Mutating a minibinder against a cyanobacterial methyltransferase

The surface in question belongs to a methyltransferase from Cyanophyceae. It spans short helices, a strand and nearby loops, mixing nonpolar side chains with polar groups, and a 78-residue minibinder covers it with two helices.

Target sequence: MGEIRSVPETIRPGEVFAQRGDFDRGIRTLLSHYDQLLTALSLCVPTETQRVLDLGCGTGNLSARILQRLPQAQITAMDYSPQMLCHAQAKLPPAQTTFITTDFGVWALHPELFPTLAPVDACVSSLAIHHLTHDMKQQLFRQIFAHLRPGGCFWNADPVLAVHPQSTALYQRVRQELTPTEPIPERGTVQSCGYSSQDQLATLAEHLDWLKAAGFAGVDAVWQYFGWAIFGGYVPE

Starting binder: MEQIKFYLYMLKNNFKQLKQIPKLAKETIEEIKKLGEGDKEEIEKKLEKLNALIYLFEIVLEHIKIIVKQLFEEVKKQ

Structure prediction before any mutation:
Amino acid sequence: MGEIRSVPETIRPGEVFAQRGDFDRGIRTLLSHYDQLLTALSLCVPTETQRVLDLGCGTGNLSARILQRLPQAQITAMDYSPQMLCHAQAKLPPAQTTFITTDFGVWALHPELFPTLAPVDACVSSLAIHHLTHDMKQQLFRQIFAHLRPGGCFWNADPVLAVHPQSTALYQRVRQELTPTEPIPERGTVQSCGYSSQDQLATLAEHLDWLKAAGFAGVDAVWQYFGWAIFGGYVPE
Amino acid sequence: MEQIKFYLYMLKNNFKQLKQIPKLAKETIEEIKKLGEGDKEEIEKKLEKLNALIYLFEIVLEHIKIIVKQLFEEVKKQ
Repeated sequence: MGEIRSVPETIRPGEVFAQRGDFDRGIRTLLSHYDQLLTALSLCVPTETQRVLDLGCGTGNLSARILQRLPQAQITAMDYSPQMLCHAQAKLPPAQTTFITTDFGVWALHPELFPTLAPVDACVSSLAIHHLTHDMKQQLFRQIFAHLRPGGCFWNADPVLAVHPQSTALYQRVRQELTPTEPIPERGTVQSCGYSSQDQLATLAEHLDWLKAAGFAGVDAVWQYFGWAIFGGYVPE
Repeated sequence: MEQIKFYLYMLKNNFKQLKQIPKLAKETIEEIKKLGEGDKEEIEKKLEKLNALIYLFEIVLEHIKIIVKQLFEEVKKQ
């Protein structure tokens, strides 16, 4: 017999790792192409962009790259973890950054609970949206579309599933070869945020279809490295 | 000292958000009171909003607890 669940899974967007105090070193250990991915993602933001929303900003690595390219930009940096935002604050210029501690899945479902979030020219995210269920990804894409100004854009970098079994095997082998051989921490040493992982990975094609269904135009993938991709679209003028 | 100032800033913002939640819940309750038996789907939607408000309360409270803990740690470093 299955166990009775005490927490609704459909409203629990992916958990933010609150206790990864060494995130910047750890992510580079787990993902050897991390810096290339962030550089590519930052280049997707148009040069005249003024206001940017960074969803799941972590320690601020993507936002820092965007501000390096676009010194006129204003960033709203959103993350679940106050500790991640403290690291981001140390990295990002305070005159150009607003920090929000929240669960962006709640924002996606109930944007009326966040009346102070102003519309933006660009929304970006890296390695955060994949923590959501498929339904939550679709709802988030609809909310991002609604929150962008006409002509605005959304760009996301995330893991994606392969379509064919041979490609699945290739992605898995490449991930294993690129991942260091150091032991994966046991359950007691890795922060669990109180809920099971809700990661429901999807194919690139599924993400593009969901963006089109949300109303985005110019939907495309502009970068892919095996099972990691950068994809997005534009809000019509 | 800059870390303490940032944590105090975040703490203040989280308490402001915590104060908003009862107001939003009251508004939702009044909206439900205006609905009748023929409005089952709309009532369910508003109850889901109340569940989201409960969840938001839990998140904000958890963030406040984490921030206060971090403030204690920062003060000990002084």

All structures and outcomes here come from computation, not from an assay. Each variant is compared with the parent, the best design so far, and mutations are always in the binder.

1. Problem: Would the Q3I/K49Y variant be a stronger or a weaker candidate for binding the target? Solution: Neither; it is predicted to be equivalent. In the first helix, I3 only grazes target C86, which Q3 rested against. In the second, Y49 meets target H110, whereas K49 met target E112. The exchange brings no evident gain, and the parent stays.

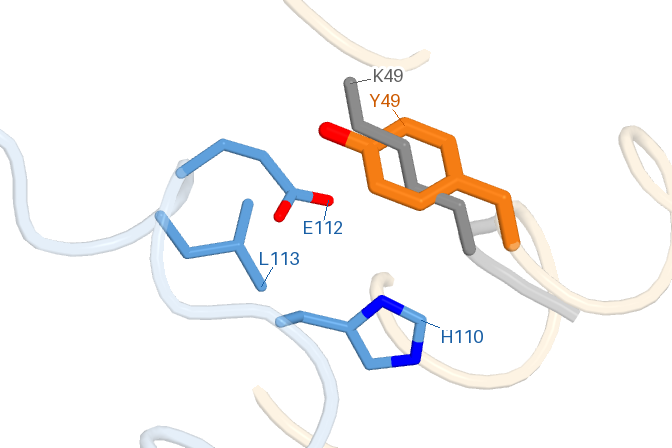
K49Y near target H110, E112 and L113, with the old side chain gray, the new one orange and target residues blue. Here and below, any dashes link polar atoms that lie close in one sampled model; the text goes by what most predictions agree on, which may be fewer bonds.

2. Problem: Say whether L56V/I59M raises predicted binding. Solution: It does. In the second helix, the smaller V56 trades target L113 for F114. I59 only brushed the target, but M59 settles against target Y80, T102 and D103. Flexible methionine may fit where branched isoleucine could not, though the mutations are not tested apart. Both are carried forward.

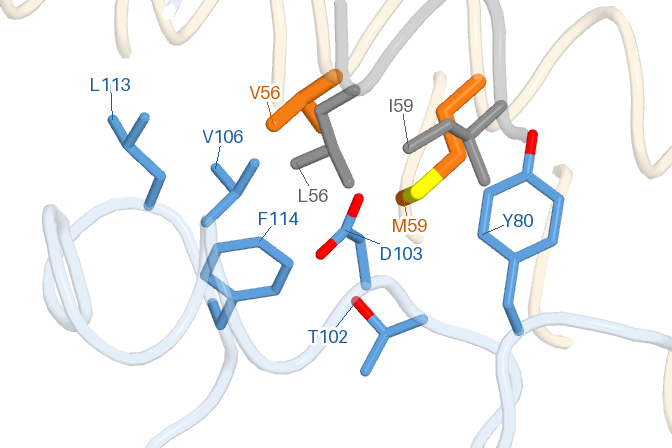
I59M and L56V with target Y80, T102, D103, V106, L113 and F114.

3. Problem: Is I21V/P22V/Y55A predicted to bind less or more avidly than the parent? Solution: Less avidly. Binder Y55 lay against target V7 and V106 and hydrogen-bonded to target D103; alanine reaches none of them. The binder shifts and V21 finds target L113, while position 22 remains out of contact. Losing the tyrosine is the likeliest cost. The parent stays.

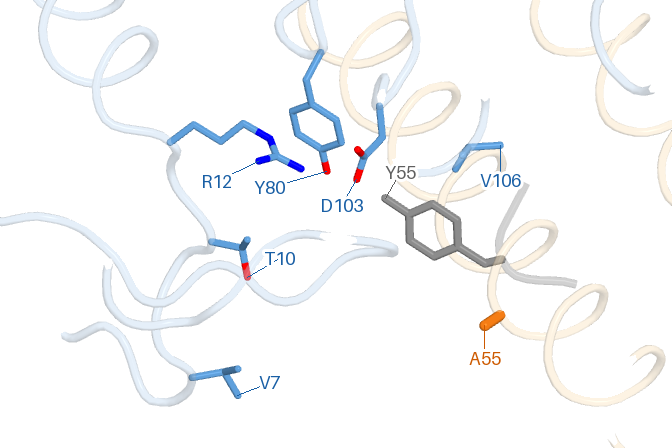
Y55A near target V7, D103 and V106.

4. Problem: Does L24Q/M59L strengthen modelled binding? Solution: No, it gets far weaker. The variant cannot be placed reliably on the target, so its contacts are unknown. In the parent, L24 leans on target L113 and M59 on target Y80, T102 and D103. A polar amide at 24 or a branched chain at 59 could spoil those fits. Neither is kept.

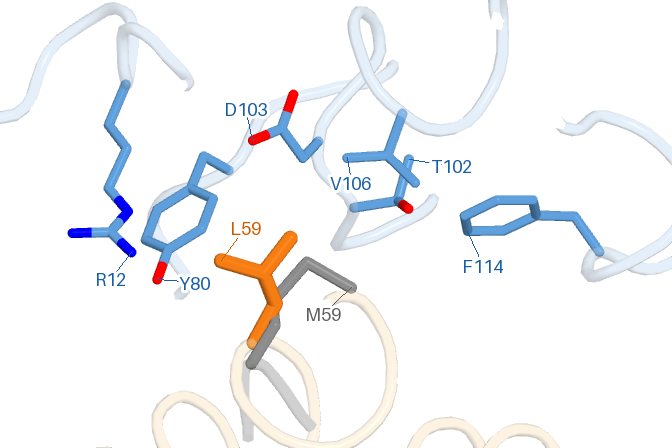
M59L, with the variant laid onto the parent's pose, near target Y80, T102 and D103.

5. Problem: Would A52L/I66L be a stronger or a weaker candidate? Solution: Weaker, the prediction suggests. Both second-helix leucines extend their reach: L52 adds target Y195 to H110, and L66 adds target Q83 to P82. Binder K49 leaves target L113 for a salt bridge with E112. These contacts do not explain the decline, and the variant is dropped.

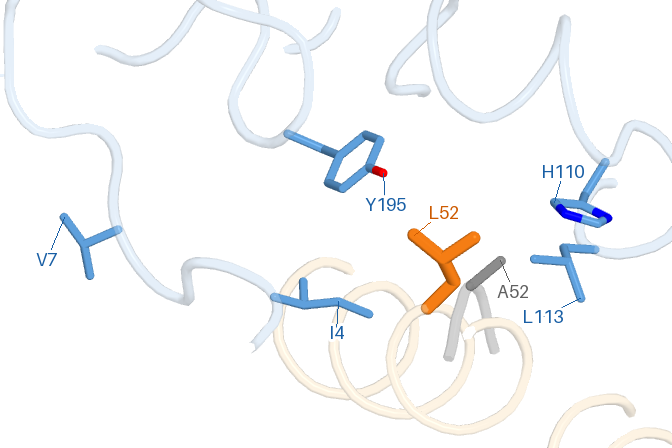
A52L near target H110 and Y195.

6. Problem: Say whether M59R/I66L raises predicted binding. Solution: It doesn't; binding is flat. The binder shifts, and R59 forms a salt bridge with target D103 but also approaches the positive target R12, so attraction and repulsion may cancel. L66 touches target Y80 and P82. Its presence in this neutral variant casts some suspicion on A52L in variant 5. The parent stays.

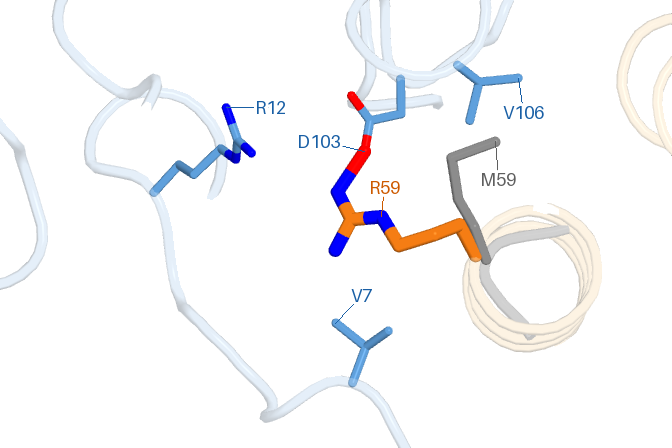
M59R, with the old binder laid onto the new pose, near target R12 and D103.

7. Problem: Is L24A/N51Q/Y55F expected to bind less or more avidly than the parent? Solution: Far less avidly. A24 hardly reaches target L113. F55 lacks the hydroxyl that bonded to target D103, and lies against target V7, P8 and E9 instead. Q51 gains contact with target I4 and R5, evidently without compensating. Positions 24 and 55 have each now featured in repeated losses, though never alone. Nothing is kept.

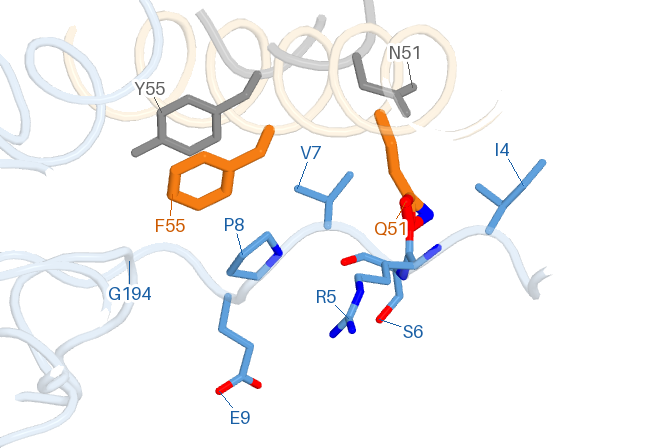
Y55F and N51Q beside target I4, R5, V7, P8 and E9.

8. Problem: Does Q17L/H63I/Q70M strengthen predicted binding? Solution: Yes, it does. Q17 only skimmed target L113 and F114, whereas L17 nestles against both, a natural match of nonpolar groups. M70 adds target P82 to Q83. I63 still touches target Y80 but gives up histidine's hydrogen bond to its backbone. The binder shifts, with its Y9 and N14 bonding to the backbone of target F99 and T101. Better nonpolar coverage plausibly contributes, and all three mutations are carried forward.

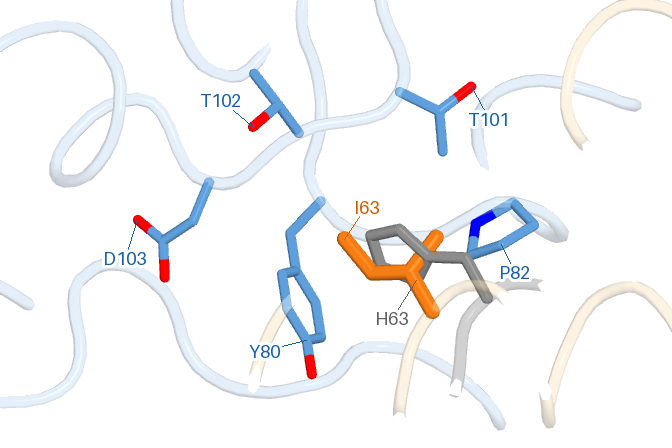
H63I near target Y80, P82 and T101.

9. Problem: Would Y7L/Q20N/K69E be a stronger or a weaker candidate? Solution: Stronger, by prediction. L7 keeps the tyrosine's contact with target C86, the shorter N20 eases away from target L113, and position 69 has no lasting contact before or after. Elsewhere, binder Y55 gains target Y195 and a hydrogen bond to the backbone of target G194. The mutated residues' own contacts offer little explanation. This variant becomes the parent.

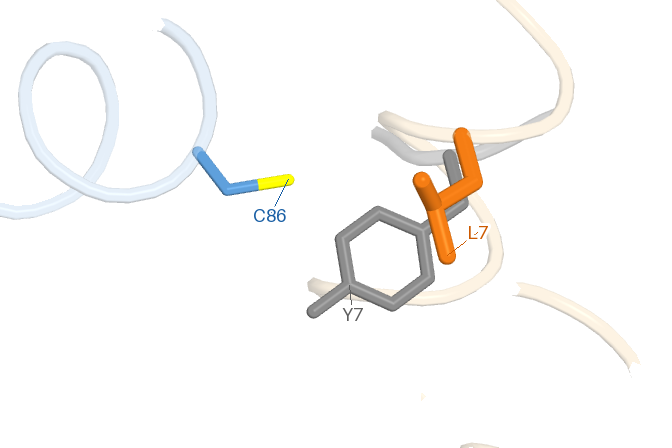
Y7L beside target C86.

10. Problem: Say whether Q3W/F6I/A52L raises predicted binding. Solution: It doesn't; it lowers it sharply. No dependable complex emerges. The parent's F6 sits among target L85, C86, Q89 and F99, a patch that isoleucine may be too small to cover. Bulky tryptophan beside target C86 and the already suspect L52 could also be responsible. The parent stays.

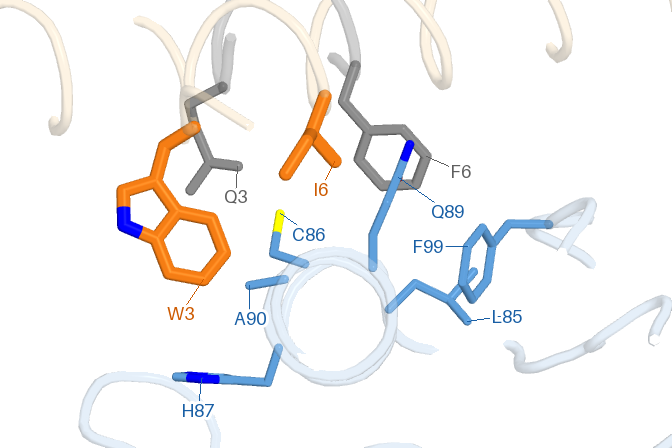
F6I and Q3W near target L85, C86, Q89 and F99.

11. Problem: Is A52S/V56T predicted to bind less or more avidly than the parent? Solution: More avidly. A52 was only marginally in touch with target H110 and Y195, whereas S52 hydrogen-bonds to H110. T56, close to valine in shape, keeps the contact with target V106. Serine may help by supplying a polar partner with little added bulk. Both mutations are carried forward.

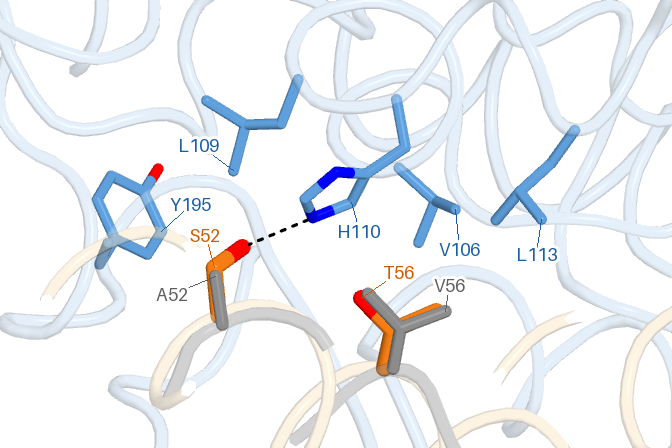
V56T and A52S near target V106, H110 and Y195.

12. Problem: Does E37G/T56V/I66E strengthen modelled binding? Solution: No, it stays about the same. Position 37 is in a loop with no lasting target contact. V56 meets target V106 just as threonine does, hinting that serine mattered more in variant 11. E66 still touches target P82, despite bringing its negative charge near target E15. The parent stays.

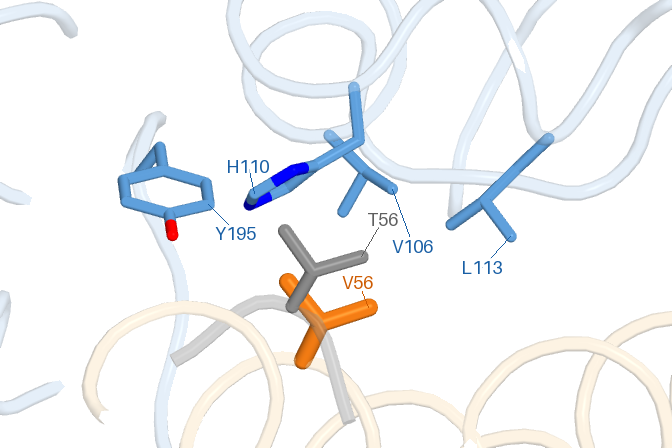
T56V near target V106 and H110.

13. Problem: Would L17Y/I21Y/E62H be a stronger or a weaker candidate? Solution: Much weaker, according to the prediction. Y17 keeps target F114 but loses L113, which Y21 touches as isoleucine did. Position 62 stays out of contact, and binder K49 loses its salt bridge to target E112. The two large rings may fit this nonpolar patch less well than the aliphatic chains they replace. The variant is dropped.

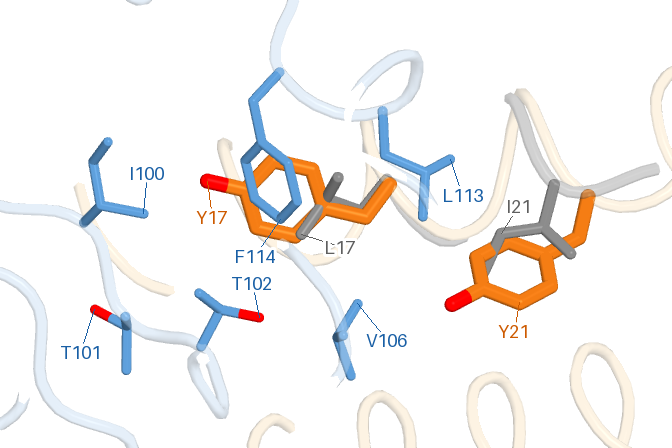
L17Y and I21Y near target L113 and F114.

14. Problem: Say whether L17M/L53T/T56F raises predicted binding. Solution: It doesn't; it lowers it greatly. M17 retains target F114 but loses L113, and the shorter T53 nearly lets go of target H110. F56 spreads from target V106 onto V7, L109 and H110, and its bulk may unseat its neighbors. As in variant 13, binder K49 loses its salt bridge to target E112. The parent stays.

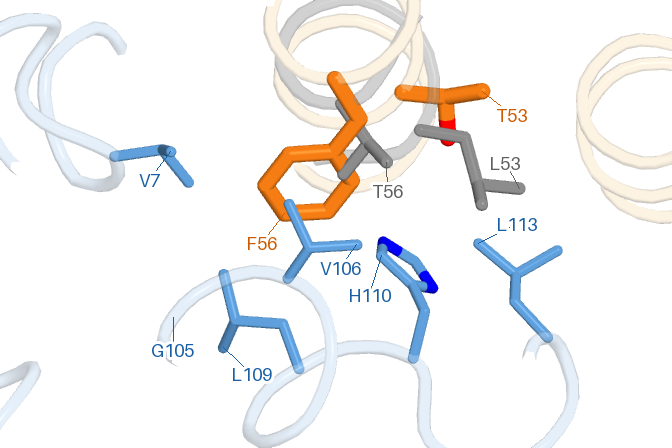
T56F and L53T near target V7, V106, L109 and H110.

15. Problem: Is S52M/E62V expected to bind less or more avidly than the parent? Solution: Less avidly. M52 gives up the hydrogen bond to target H110, instead resting on target Y195 and bonding to it through the backbone. V62, like glutamate, has no lasting target contact. Together with the leucine variants, this suggests that position 52 suits a small residue. Neither mutation is kept.

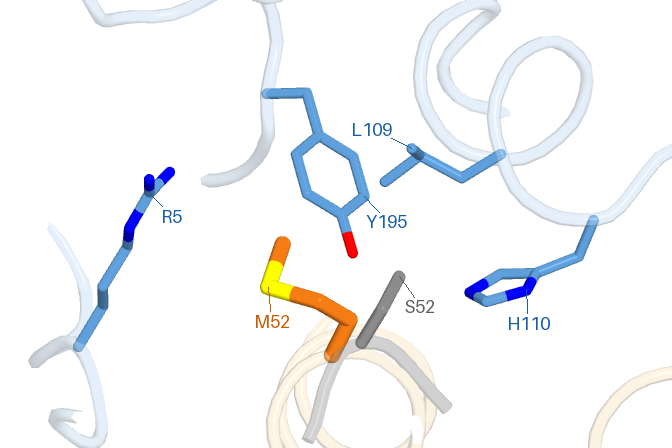
S52M near target H110 and Y195.

16. Problem: Does K5R/K19D strengthen predicted binding? Solution: No, it stays about the same. Neither first-helix position engages the target before or after, which probably explains why even the charge reversal at 19 is tolerated. Binder Y55 loses contact with target P8 at no evident cost. The parent stays.

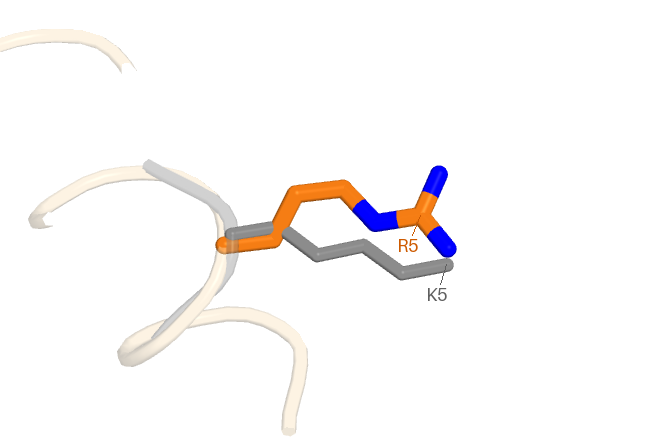
K5R, with no target residue close enough to be drawn.

17. Problem: Would N14Q/I21V be a stronger or a weaker candidate? Solution: Neither; it is modelled as equivalent. Q14 preserves the amide's hydrogen bond to the backbone of target T101, and V21 still touches target L113. Binder Y55 regains its bond to target D103 without a net benefit. These conservative mutations appear tolerated, and the parent stays.

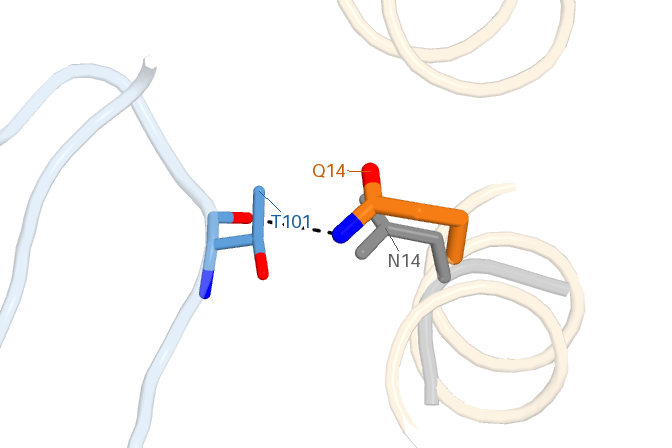
N14Q beside target T101.

The best design is variant 11, which accumulates the mutations of variants 2, 8, 9 and 11. It is predicted to bind far better than the starting binder, with a confidently modelled interface.

Final binder: MEQIKFLLYMLKNNFKLLKNIPKLAKETIEEIKKLGEGDKEEIEKKLEKLNSLIYTFEMVLEIIKIIVEMLFEEVKKQ

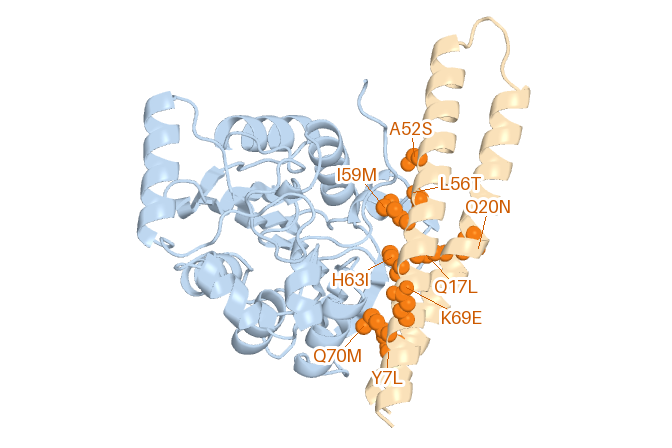
The final complex, with the target pale blue, the binder pale orange and side chains that differ from the start shown as orange spheres.

What does this target want? Since mutations always came in groups, preferences at single positions are inferences. On the binder's first helix, the predictions favor phenylalanine at 6 against target L85, C86, Q89 and F99, with M10 nearby, and Y9 and an amide at 14 bonding to the target's strand backbone. They also favor aliphatic residues over target L113 and F114: leucine at 17 and 24, and isoleucine or valine at 21.

On the second helix, they favor K49 paired with target E112, a small hydrogen-bonding serine at 52 and leucine at 53 against target H110, tyrosine at 55, and compact threonine or valine at 56 against target V106. Methionine suits 59, although arginine appears tolerated. I66, I67 and M70 cover target P82, with some latitude at 66.

The predictions argue against enlarging 52 beyond serine, placing rings at 17, 21 or 56, or replacing F6, L24 or Y55. Extra contact alone is no assurance of better modelled binding: on this surface, fit appears to matter more than bulk.